Client: The target is a bacterial ParB-like nuclease: MPAQQHMERANLADLRPTQMTVGAAEVAAKRTQWAQLKPDAREKLLQSHWFPAVRGPRGRFYIVDHHHLGQALIEEAQNDVWVMQLADYSHIDSLGGNAGDNDMFWRVMEFHHWAHPYDEKGRRCSFSAIPKQLGQLNDDPYRSLAGEVRKAGGYSKDAAPYTEFLWADFFRPQFDKKQLSTADGGGLSAAAISKAVVLARSPAAEFLPGWSGTGMQTVANPHRKK

The starting nanobody is: QVQLVESGGGMVQPGGSLRLSCAASGFTSGNYVLSWVRRAPGKGPEWVSYIMSNIGYTDYADSVKGRFTISRDNAKNTLYLQMNSLKPEDTALYYCARQTLLGQSSSEIIWGQGTQVTVSS

Co-folded model of the target and the binder:
Amino acid sequence: MPAQQHMERANLADLRPTQMTVGAAEVAAKRTQWAQLKPDAREKLLQSHWFPAVRGPRGRFYIVDHHHLGQALIEEAQNDVWVMQLADYSHIDSLGGNAGDNDMFWRVMEFHHWAHPYDEKGRRCSFSAIPKQLGQLNDDPYRSLAGEVRKAGGYSKDAAPYTEFLWADFFRPQFDKKQLSTADGGGLSAAAISKAVVLARSPAAEFLPGWSGTGMQTVANPHRKK
Amino acid sequence: QVQLVESGGGMVQPGGSLRLSCAASGFTSGNYVLSWVRRAPGKGPEWVSYIMSNIGYTDYADSVKGRFTISRDNAKNTLYLQMNSLKPEDTALYYCARQTLLGQSSSEIIWGQGTQVTVSS
């Protein structure tokens, strides 16, 4: 049982995201997992998945991780989670008065790799385009593809922030959106995942974090960073 | 891959001091939270303190504020917990933990094996 003096309970509806998109496939998987858990197991999951957050203007919490879990829990009508405060920037007034690219709070957040203002087409947007509630994040199916390719061994988990978003951007021009879904629309195509794994191991991807190569896998990069 | 190994535990009388260490092996740069968590006999885990890797923000449980100090040595990849004015209720198995902030849904907490602290006359 976590010590409540360190951590703060917060309503999921009051938590602010710091990115614009999720992968719907990953959200759906987390919803299924949650729905199957008994109440005791749900509480253990919450206690082991604290939402790291920065306290920003007006004292609001801006989460810097767990966006997929947060959206899944809102969709499952969970009310509260545990928040771990990482910093208190509630005293930072927005220079120029409004959200936007000149907003000092968001510029500090981005400097620390705590914000990802990119839409579902991979385009950089203003900080004001970041949704104001979890549950309002848009689906980016290439983000789902990037996650599945990593799970399939196409590239290694890496400590660099937003690695899977960078892989999503790499795949985006390589696959037609129609190729990603099964004919029934029920999930990611196994064929698309297999092709993306081959591409991820190819030299074309060697500049990306977590790249493990295919011909070079036998030489220098053991790729055991799962 | 990252592994965490705690040390520095032991027996001490009330009012005494100990310094716990948590050595990290593997790559440790980036955005992460380093924590000390303790588990007293017959009780669940209690977060004691944490430090944010890149800005040094720290926080403490009310029960240890003013007595415990969390710190780190970046050159040695080591997390410390300086525990002063120890009380019998501080008796517990102390773990260090690391949560990497990847901006992804799959962040995991990595735990050490723990080091025992016993405060008794």
């Amino acid at each position: 049982m976590p010590a409540q003096q360190h951590m703060e309970r917060a309503n999921l509806a009051d938590l602010r995201p710091t990115q614009m998109t999720v992968g719907a496939a990953e959200v759906a998987a987390k919803r299924t997992q949650w729905a199957q858990l008994k109440p005791d197991a749900r509480e253990k999951l919450l206690q082991s998945h604290w939402f790291p957050a920065v306290r920003g203007p007006r004292g609001r919490f801006y989460i810097v991780d767990h966006h997929h879990l947060g959206q899944a829990l809102i969709e499952e009508a969970q009310n509260d989670v545990w928040v771990m405060q990482l910093a208190d920037y509630s005293h930072i007034d927005s220079l120029g008065g409004n959200a936007g690219d000149n907003d000092m709070f968001w510029r500090v957040m981005e400097f620390h790799h705590w914000a990802h203002p990119y839409d579902e087409k991979g385009r950089r947007c203003s900080f004001s385009a970041i949704p104001k509630q979890l549950g309002q994040l848009n689906d980016d199916p290439y983000r789902s593809l990037a996650g599945e390719v990593r799970k399939a061994g196409g590239y290694s988990k890496d400590a660099a922030p937003y690695t899977e978003f960078l892989w999503a951007d790499f795949f985006r021009p390589q696959f037609d959106k129609k190729q990603l879904s099964t004919a029934d629309g029920g999930g990611l195509s196994a064929a698309a995942i297999s092709k993306a794994v081959v591409l991820a191991r190819s030299p074309a991807a060697e500049f990306l974090p977590g790249w493990s190569g295919t011909g070079m896998q036998t030489v220098a990069n053991p790729h055991r960073k799962k | 891959q990252v592994q965490l190994v705690e040390s520095g535990g032991g027996m001490v009388q009330p009012g005494g001091s100990l310094r716990l260490s948590c050595a990290a092996s593997g790559f440790t740069s980036g955005n992460y939270v380093l924590s000390w968590v303790r588990r007293a006999p017959g009780k669940g885990p209690e977060w004691v303190s944490y430090i944010m890797s890149n800005i040094g923000y720290t926080d403490y449980a009310d029960s240890v504020k003013g007595r415990f100090t969390i710190s780190r040595d970046n050159a040695k990849n080591t997390l410390y917990l300086q525990m002063n004015s120890l009380k019998p209720e501080d008796t517990a198995l102390y773990y260090c933990a690391r949560q990497t902030l990847l901006g992804q849904s799959s962040s995991e907490i990595i735990w050490g094996q723990g080091t025992q602290v016993t405060v008794s006359s």

Consultant: The structures and effects discussed here are computed predictions, plausible but not verified by measurement.

Client: The first round makes T100D and L102T in the nanobody's CDR3, numbering sequentially along the chain. What happens?

Consultant: The pair is predicted to boost binding and is carried forward. Like the leucine, T102 rests against target A159 and makes backbone hydrogen bonds with target D65 and Y162. Position 100 still only grazes the target. Binder Q104 gains a hydrogen bond to target D158's backbone, but the mutated residues' own contacts don't explain the gain.

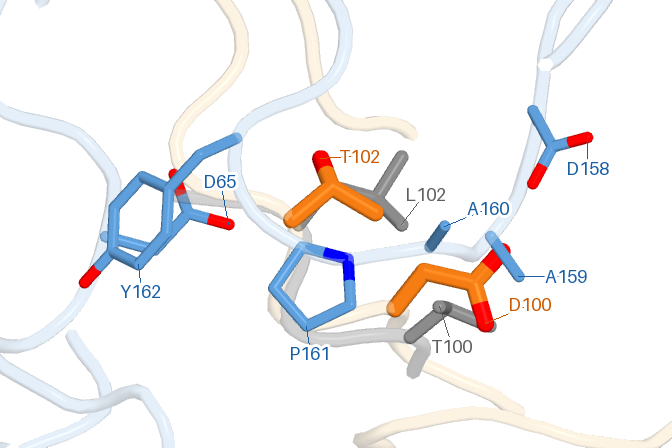
L102T and T100D near target D65, A159 and Y162, with old side chains gray, new ones orange and target residues blue. The close-ups each come from a single predicted structure, whose polar contacts are dashed; the text counts only contacts that most of the models share.

Client: What about Y57R in CDR2 with S105G in CDR3?

Consultant: They are predicted to diminish binding relative to the best design so far, so both are dropped. R57 touches target A87 but loses the tyrosine's contacts with Q85 and L86. Glycine gives up the serine's fit against target E26 and H68 and its hydrogen bonds to E164, bonding to D65 instead. Either loss could matter.

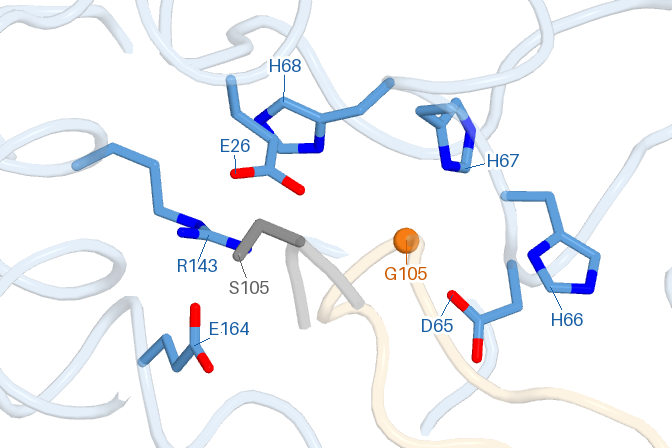
S105G with target E26, D65, H68 and E164.

Client: And S105Q with S107K?

Consultant: Predicted binding diminishes sharply. No reliable bound arrangement emerges, so the new contacts are unknown. Longer side chains may not fit where the serines sit, beside target H68 and D65 respectively.

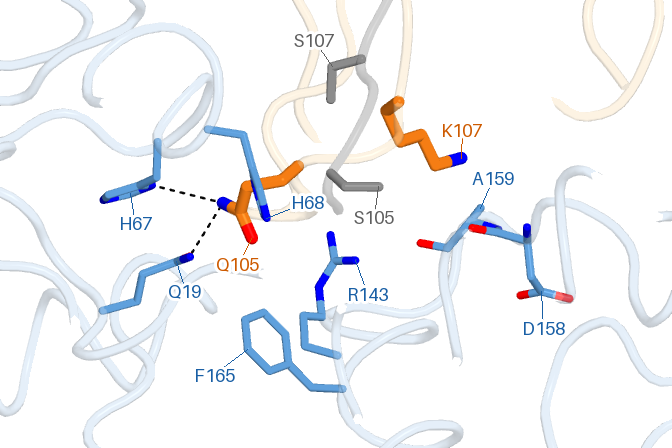
S105Q and S107K with target Q19, H68 and R143.

Client: How about N31F in CDR1 with Q104R?

Consultant: This round is also predicted to diminish binding greatly, leaving the complex too uncertain to read. Beforehand, binder N31 and Q104 hydrogen-bond to the target backbone at H112 and D158. Phenylalanine's side chain cannot do that, and arginine adds length and charge.

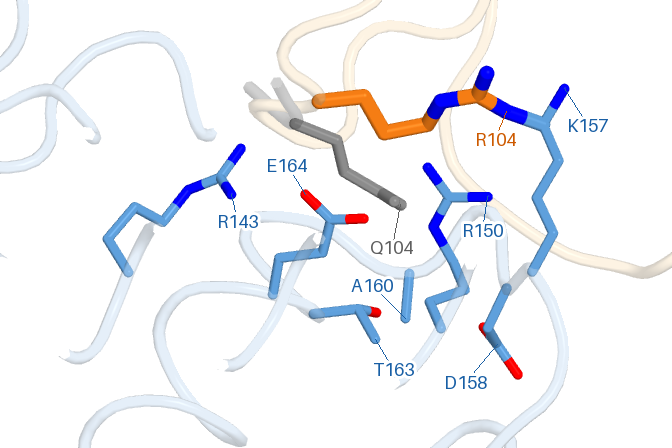
Q104R with target D158, T163 and E164.

Client: What does Y57R do alongside S106D?

Consultant: Together they are predicted to boost binding, and both are kept. Where serine only brushes target R150 and K157, D106 forms salt bridges with them. R57 trades the tyrosine's contacts for a hydrogen bond to target L86's backbone. Charge pairing is a plausible cause, though neither mutation is isolated.

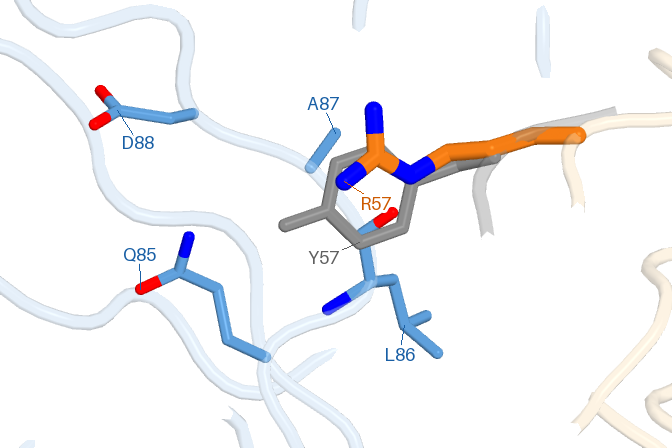
Y57R with target Q85, L86 and A87.

Client: Next is I55L in CDR2 with S105H.

Consultant: Binding is predicted to diminish. L55 sits more snugly against target H112 than the isoleucine does, but H105 loses the serine's hydrogen bonds to target R150 and E164 and its fit against E26 and H68. The ring may be too bulky here.

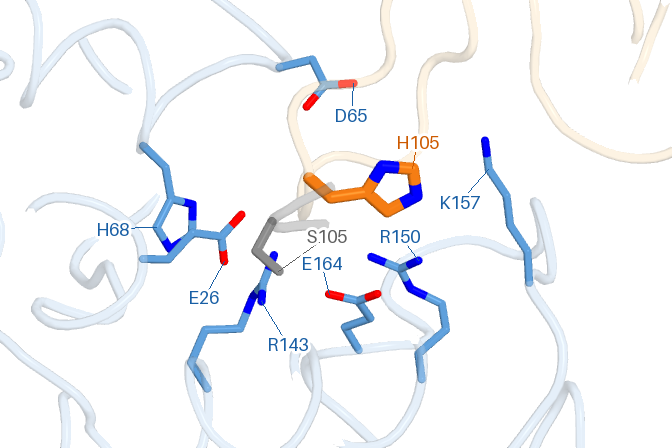
S105H with target E26, H68, R150 and E164.

Client: What about R57K with T102V?

Consultant: These are predicted to diminish binding. Lysine preserves the bond to target L86, and valine still touches target A159. However, the backbone bond from 102 to target Y162 disappears, as do those from binder G103 to target Q19 and R143, suggesting a less well seated loop.

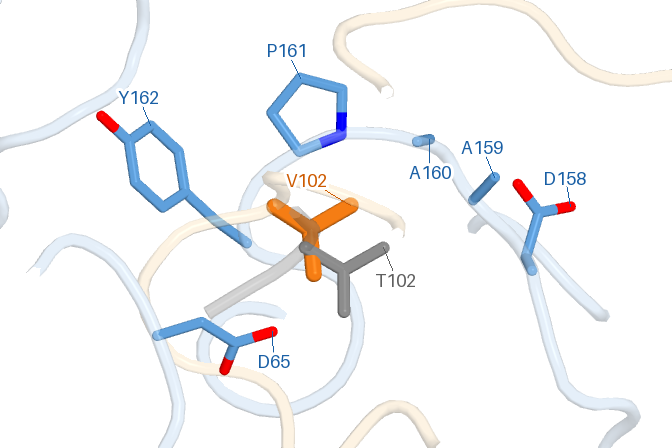
T102V with target A159 and Y162.

Client: And T102Y with S107T?

Consultant: The prediction is diminished binding. T107 retains the serine's hydrogen bond to target D65. Y102 spreads over target H113 and A159 to P161 but loses the backbone bond to Y162, while binder G103 and Q104 also lose bonds. The added surface apparently doesn't compensate.

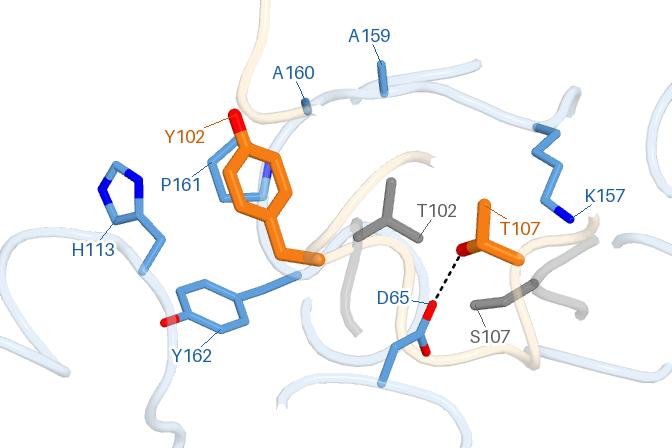
T102Y and S107T with target D65, H113, P161 and Y162.

Client: Suppose R57Y comes with T102S?

Consultant: That is predicted to diminish binding. Y57 recovers its contacts with target Q85 to A87, replacing the arginine's bond to the L86 backbone. S102 keeps the bond to target Y162 but no longer rests on A159, perhaps for want of threonine's methyl group.

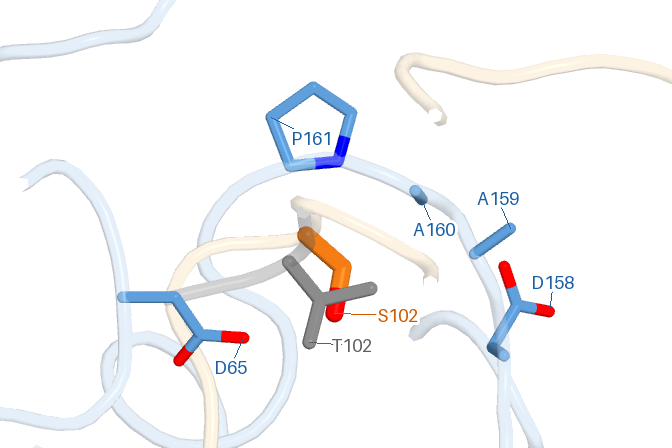
T102S with target D65, D158 and A159.

Client: How do T102N and D106Y fare?

Consultant: Predicted binding is essentially unchanged, so the best design so far stands. N102 loses the packing against target A159, keeps the Y162 bond and adds hydrogen bonds to D65 and D158. Y106 lies against target R150 and K157 without salt bridges, while binder E108 pairs with K157. Gains and losses may cancel.

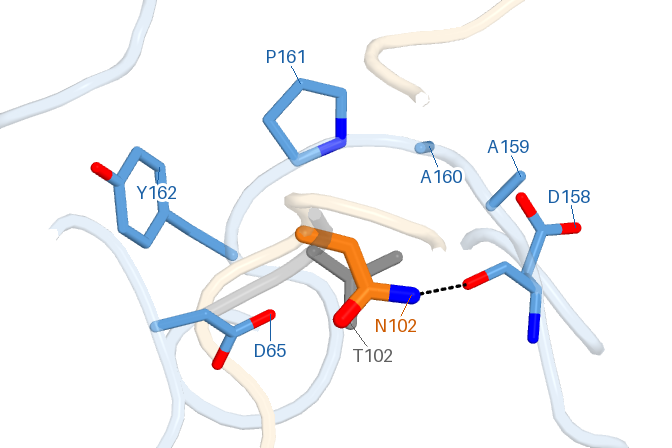
T102N with target D65, D158 and Y162.

Client: What about S29F and N31R, both in CDR1?

Consultant: They are predicted to diminish binding markedly. S29 only skims target A159, and F29 finds no stable partner. R31 touches target P161 instead of bonding to H112's backbone. Binder Y50, G103 and S105 also lose contacts, so the disturbance may spread.

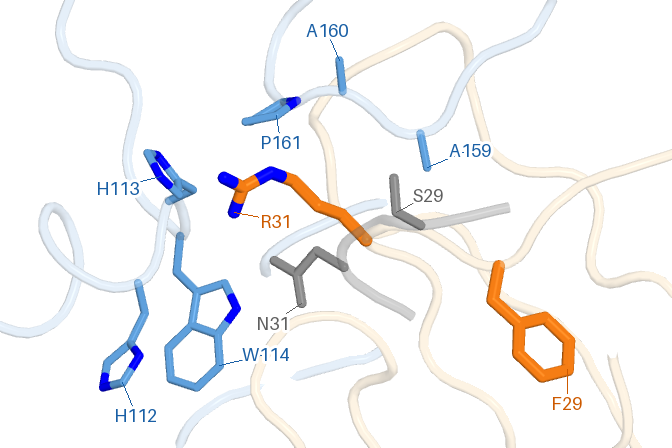
N31R and S29F with target H112, A159 and P161.

Client: And N31R with R57Y?

Consultant: Here too, binding is predicted to diminish. R31 exchanges the bond to target H112 for one to H113's backbone and leans on W114. Y57 again meets target Q85 to A87, while binder Y50 and G103 lose bonds to target L86 and Q19. These contacts don't single out a cause.

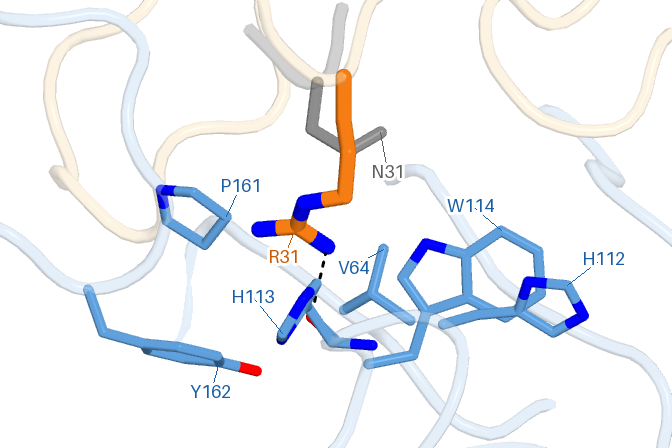
N31R with target H112, H113 and W114.

Client: What happens with S29G and D106T?

Consultant: This combination is predicted to diminish binding. Position 29 stays at the fringe of target A159. T106 touches target R150 but cannot make the aspartate's salt bridges. Unlike in the D106Y round, binder E108 gains no replacement bridge, which may explain the difference.

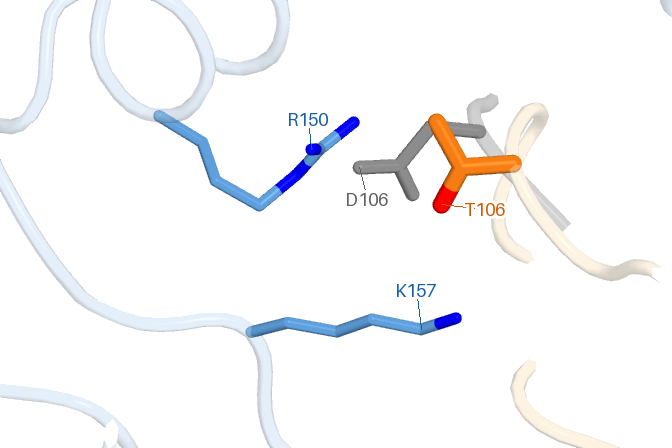
D106T with target R150 and K157.

Client: How about Q104H with D106E?

Consultant: Modelled binding diminishes. H104 swaps hydrogen bonds to the target backbone at D158 and E164 for packing against Q19, Y162 and F165. E106 leaves target R150 and K157 for H66 to H68, close to the like-charged D65. The loop seems to shift, so keeping the charge doesn't keep its partners.

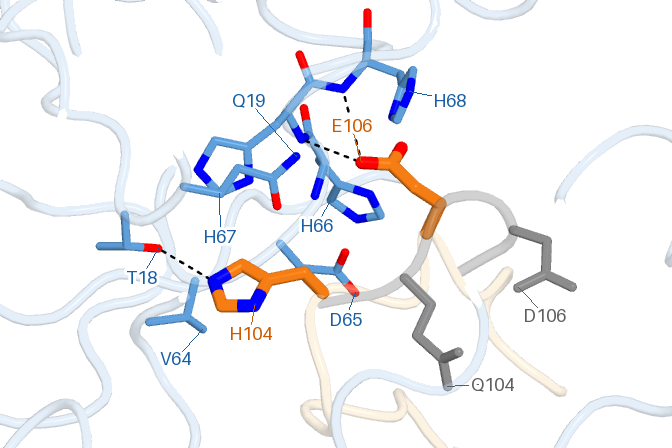
Q104H and D106E with target Q19, D65, H66 and H68, the old binder overlaid on the new pose.

Client: And S29W with I109Y in CDR3?

Consultant: A boost in binding is predicted, and both join the best design so far. Isoleucine touches target W50, whereas Y109 also reaches H49 and H66 and hydrogen-bonds to W50's backbone. A ring with a polar tip plausibly suits this aromatic patch. W29 hardly meets target A159, though its contribution can't be excluded.

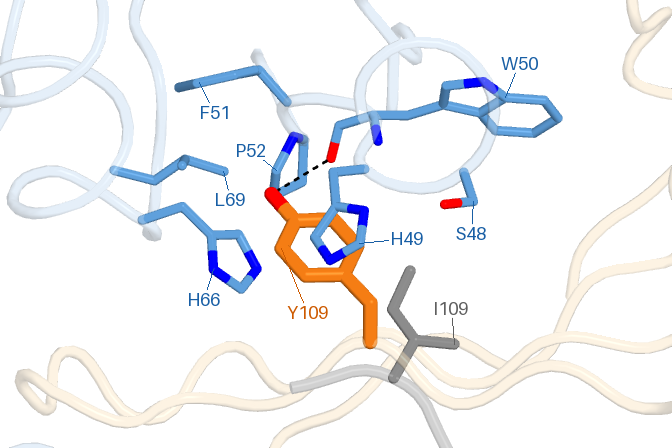
I109Y with target H49, W50 and H66.

Client: What about Q104G with Y109I?

Consultant: Binding is predicted to diminish steeply. Glycine loses the glutamine's contacts with target D158, T163 and E164, making a backbone bond to R143 instead. I109 touches target S48 and W50 but gives up H49, H66 and the hydrogen bond. Both losses may contribute.

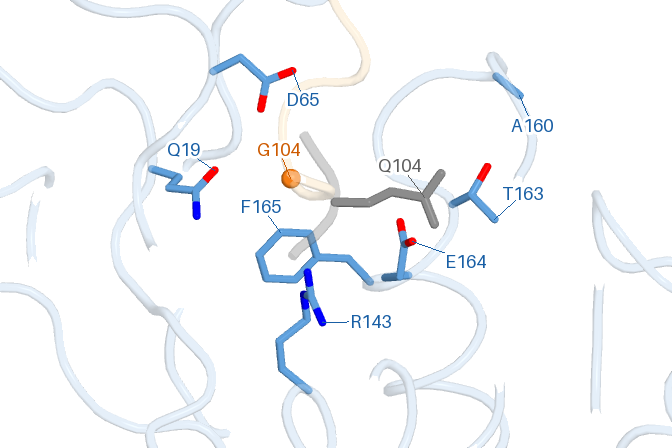
Q104G with target R143, T163 and E164.

Client: And N31I with N54Q in CDR2?

Consultant: They are predicted to diminish binding greatly. Both asparagines have only glancing contacts in the best design so far, whereas I31 meets target H113 and P161, and Q54 bonds to target H112's backbone. Binder R39 loses its bond to target Q47, but the contacts don't account for so large a drop.

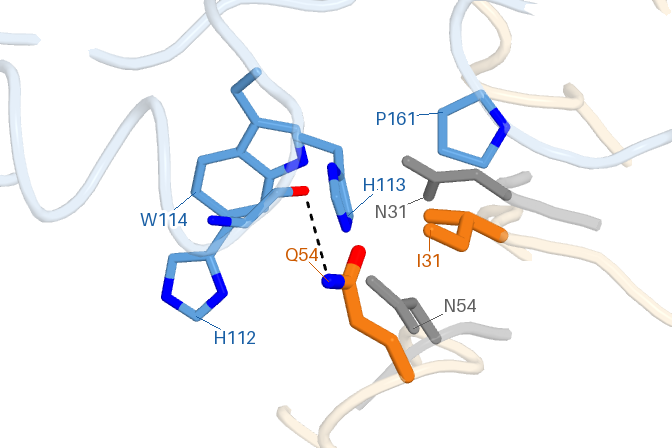
N31I and N54Q with target H112, H113 and P161.

Client: Which design ranks highest overall?

Consultant: The one carrying S29W, Y57R, T100D, L102T, S106D and I109Y, predicted to bind far better than the start: QVQLVESGGGMVQPGGSLRLSCAASGFTWGNYVLSWVRRAPGKGPEWVSYIMSNIGRTDYADSVKGRFTISRDNAKNTLYLQMNSLKPEDTALYYCARQDLTGQSDSEYIWGQGTQVTVSS

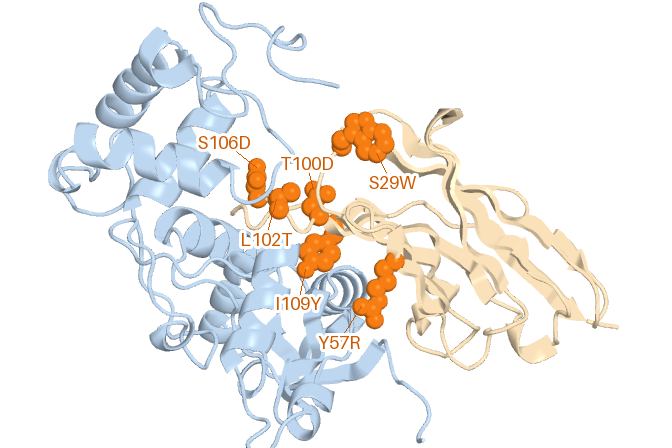
The final complex, with the target pale blue, the binder pale orange and side chains that differ from the start as orange spheres.

Client: So what does this target want from a binder?

Consultant: The predictions favor a CDR3 whose backbone at 102 and 103 hydrogen-bonds to target Q19, D65, R143 and Y162. That goes with a compact polar residue such as threonine at 102, glutamine at 104 reaching target D158, and serines at 105 and 107 bonding to target E164 and D65. Aspartate at 106 complements target R150, although tyrosine is tolerated alongside T102N. Tyrosine at 109 suits target H49, W50 and H66. Around this loop, binder W47, Y50, M52 and L101 cover a hydrophobic surface that includes target M84, L86 and W114.

Because the mutations come in pairs, individual preferences remain inferences. With that caution, the predictions argue against replacing binder N31, Q104 or S105, putting lysine at 107, or adding contact area at the expense of the loop's backbone hydrogen bonds.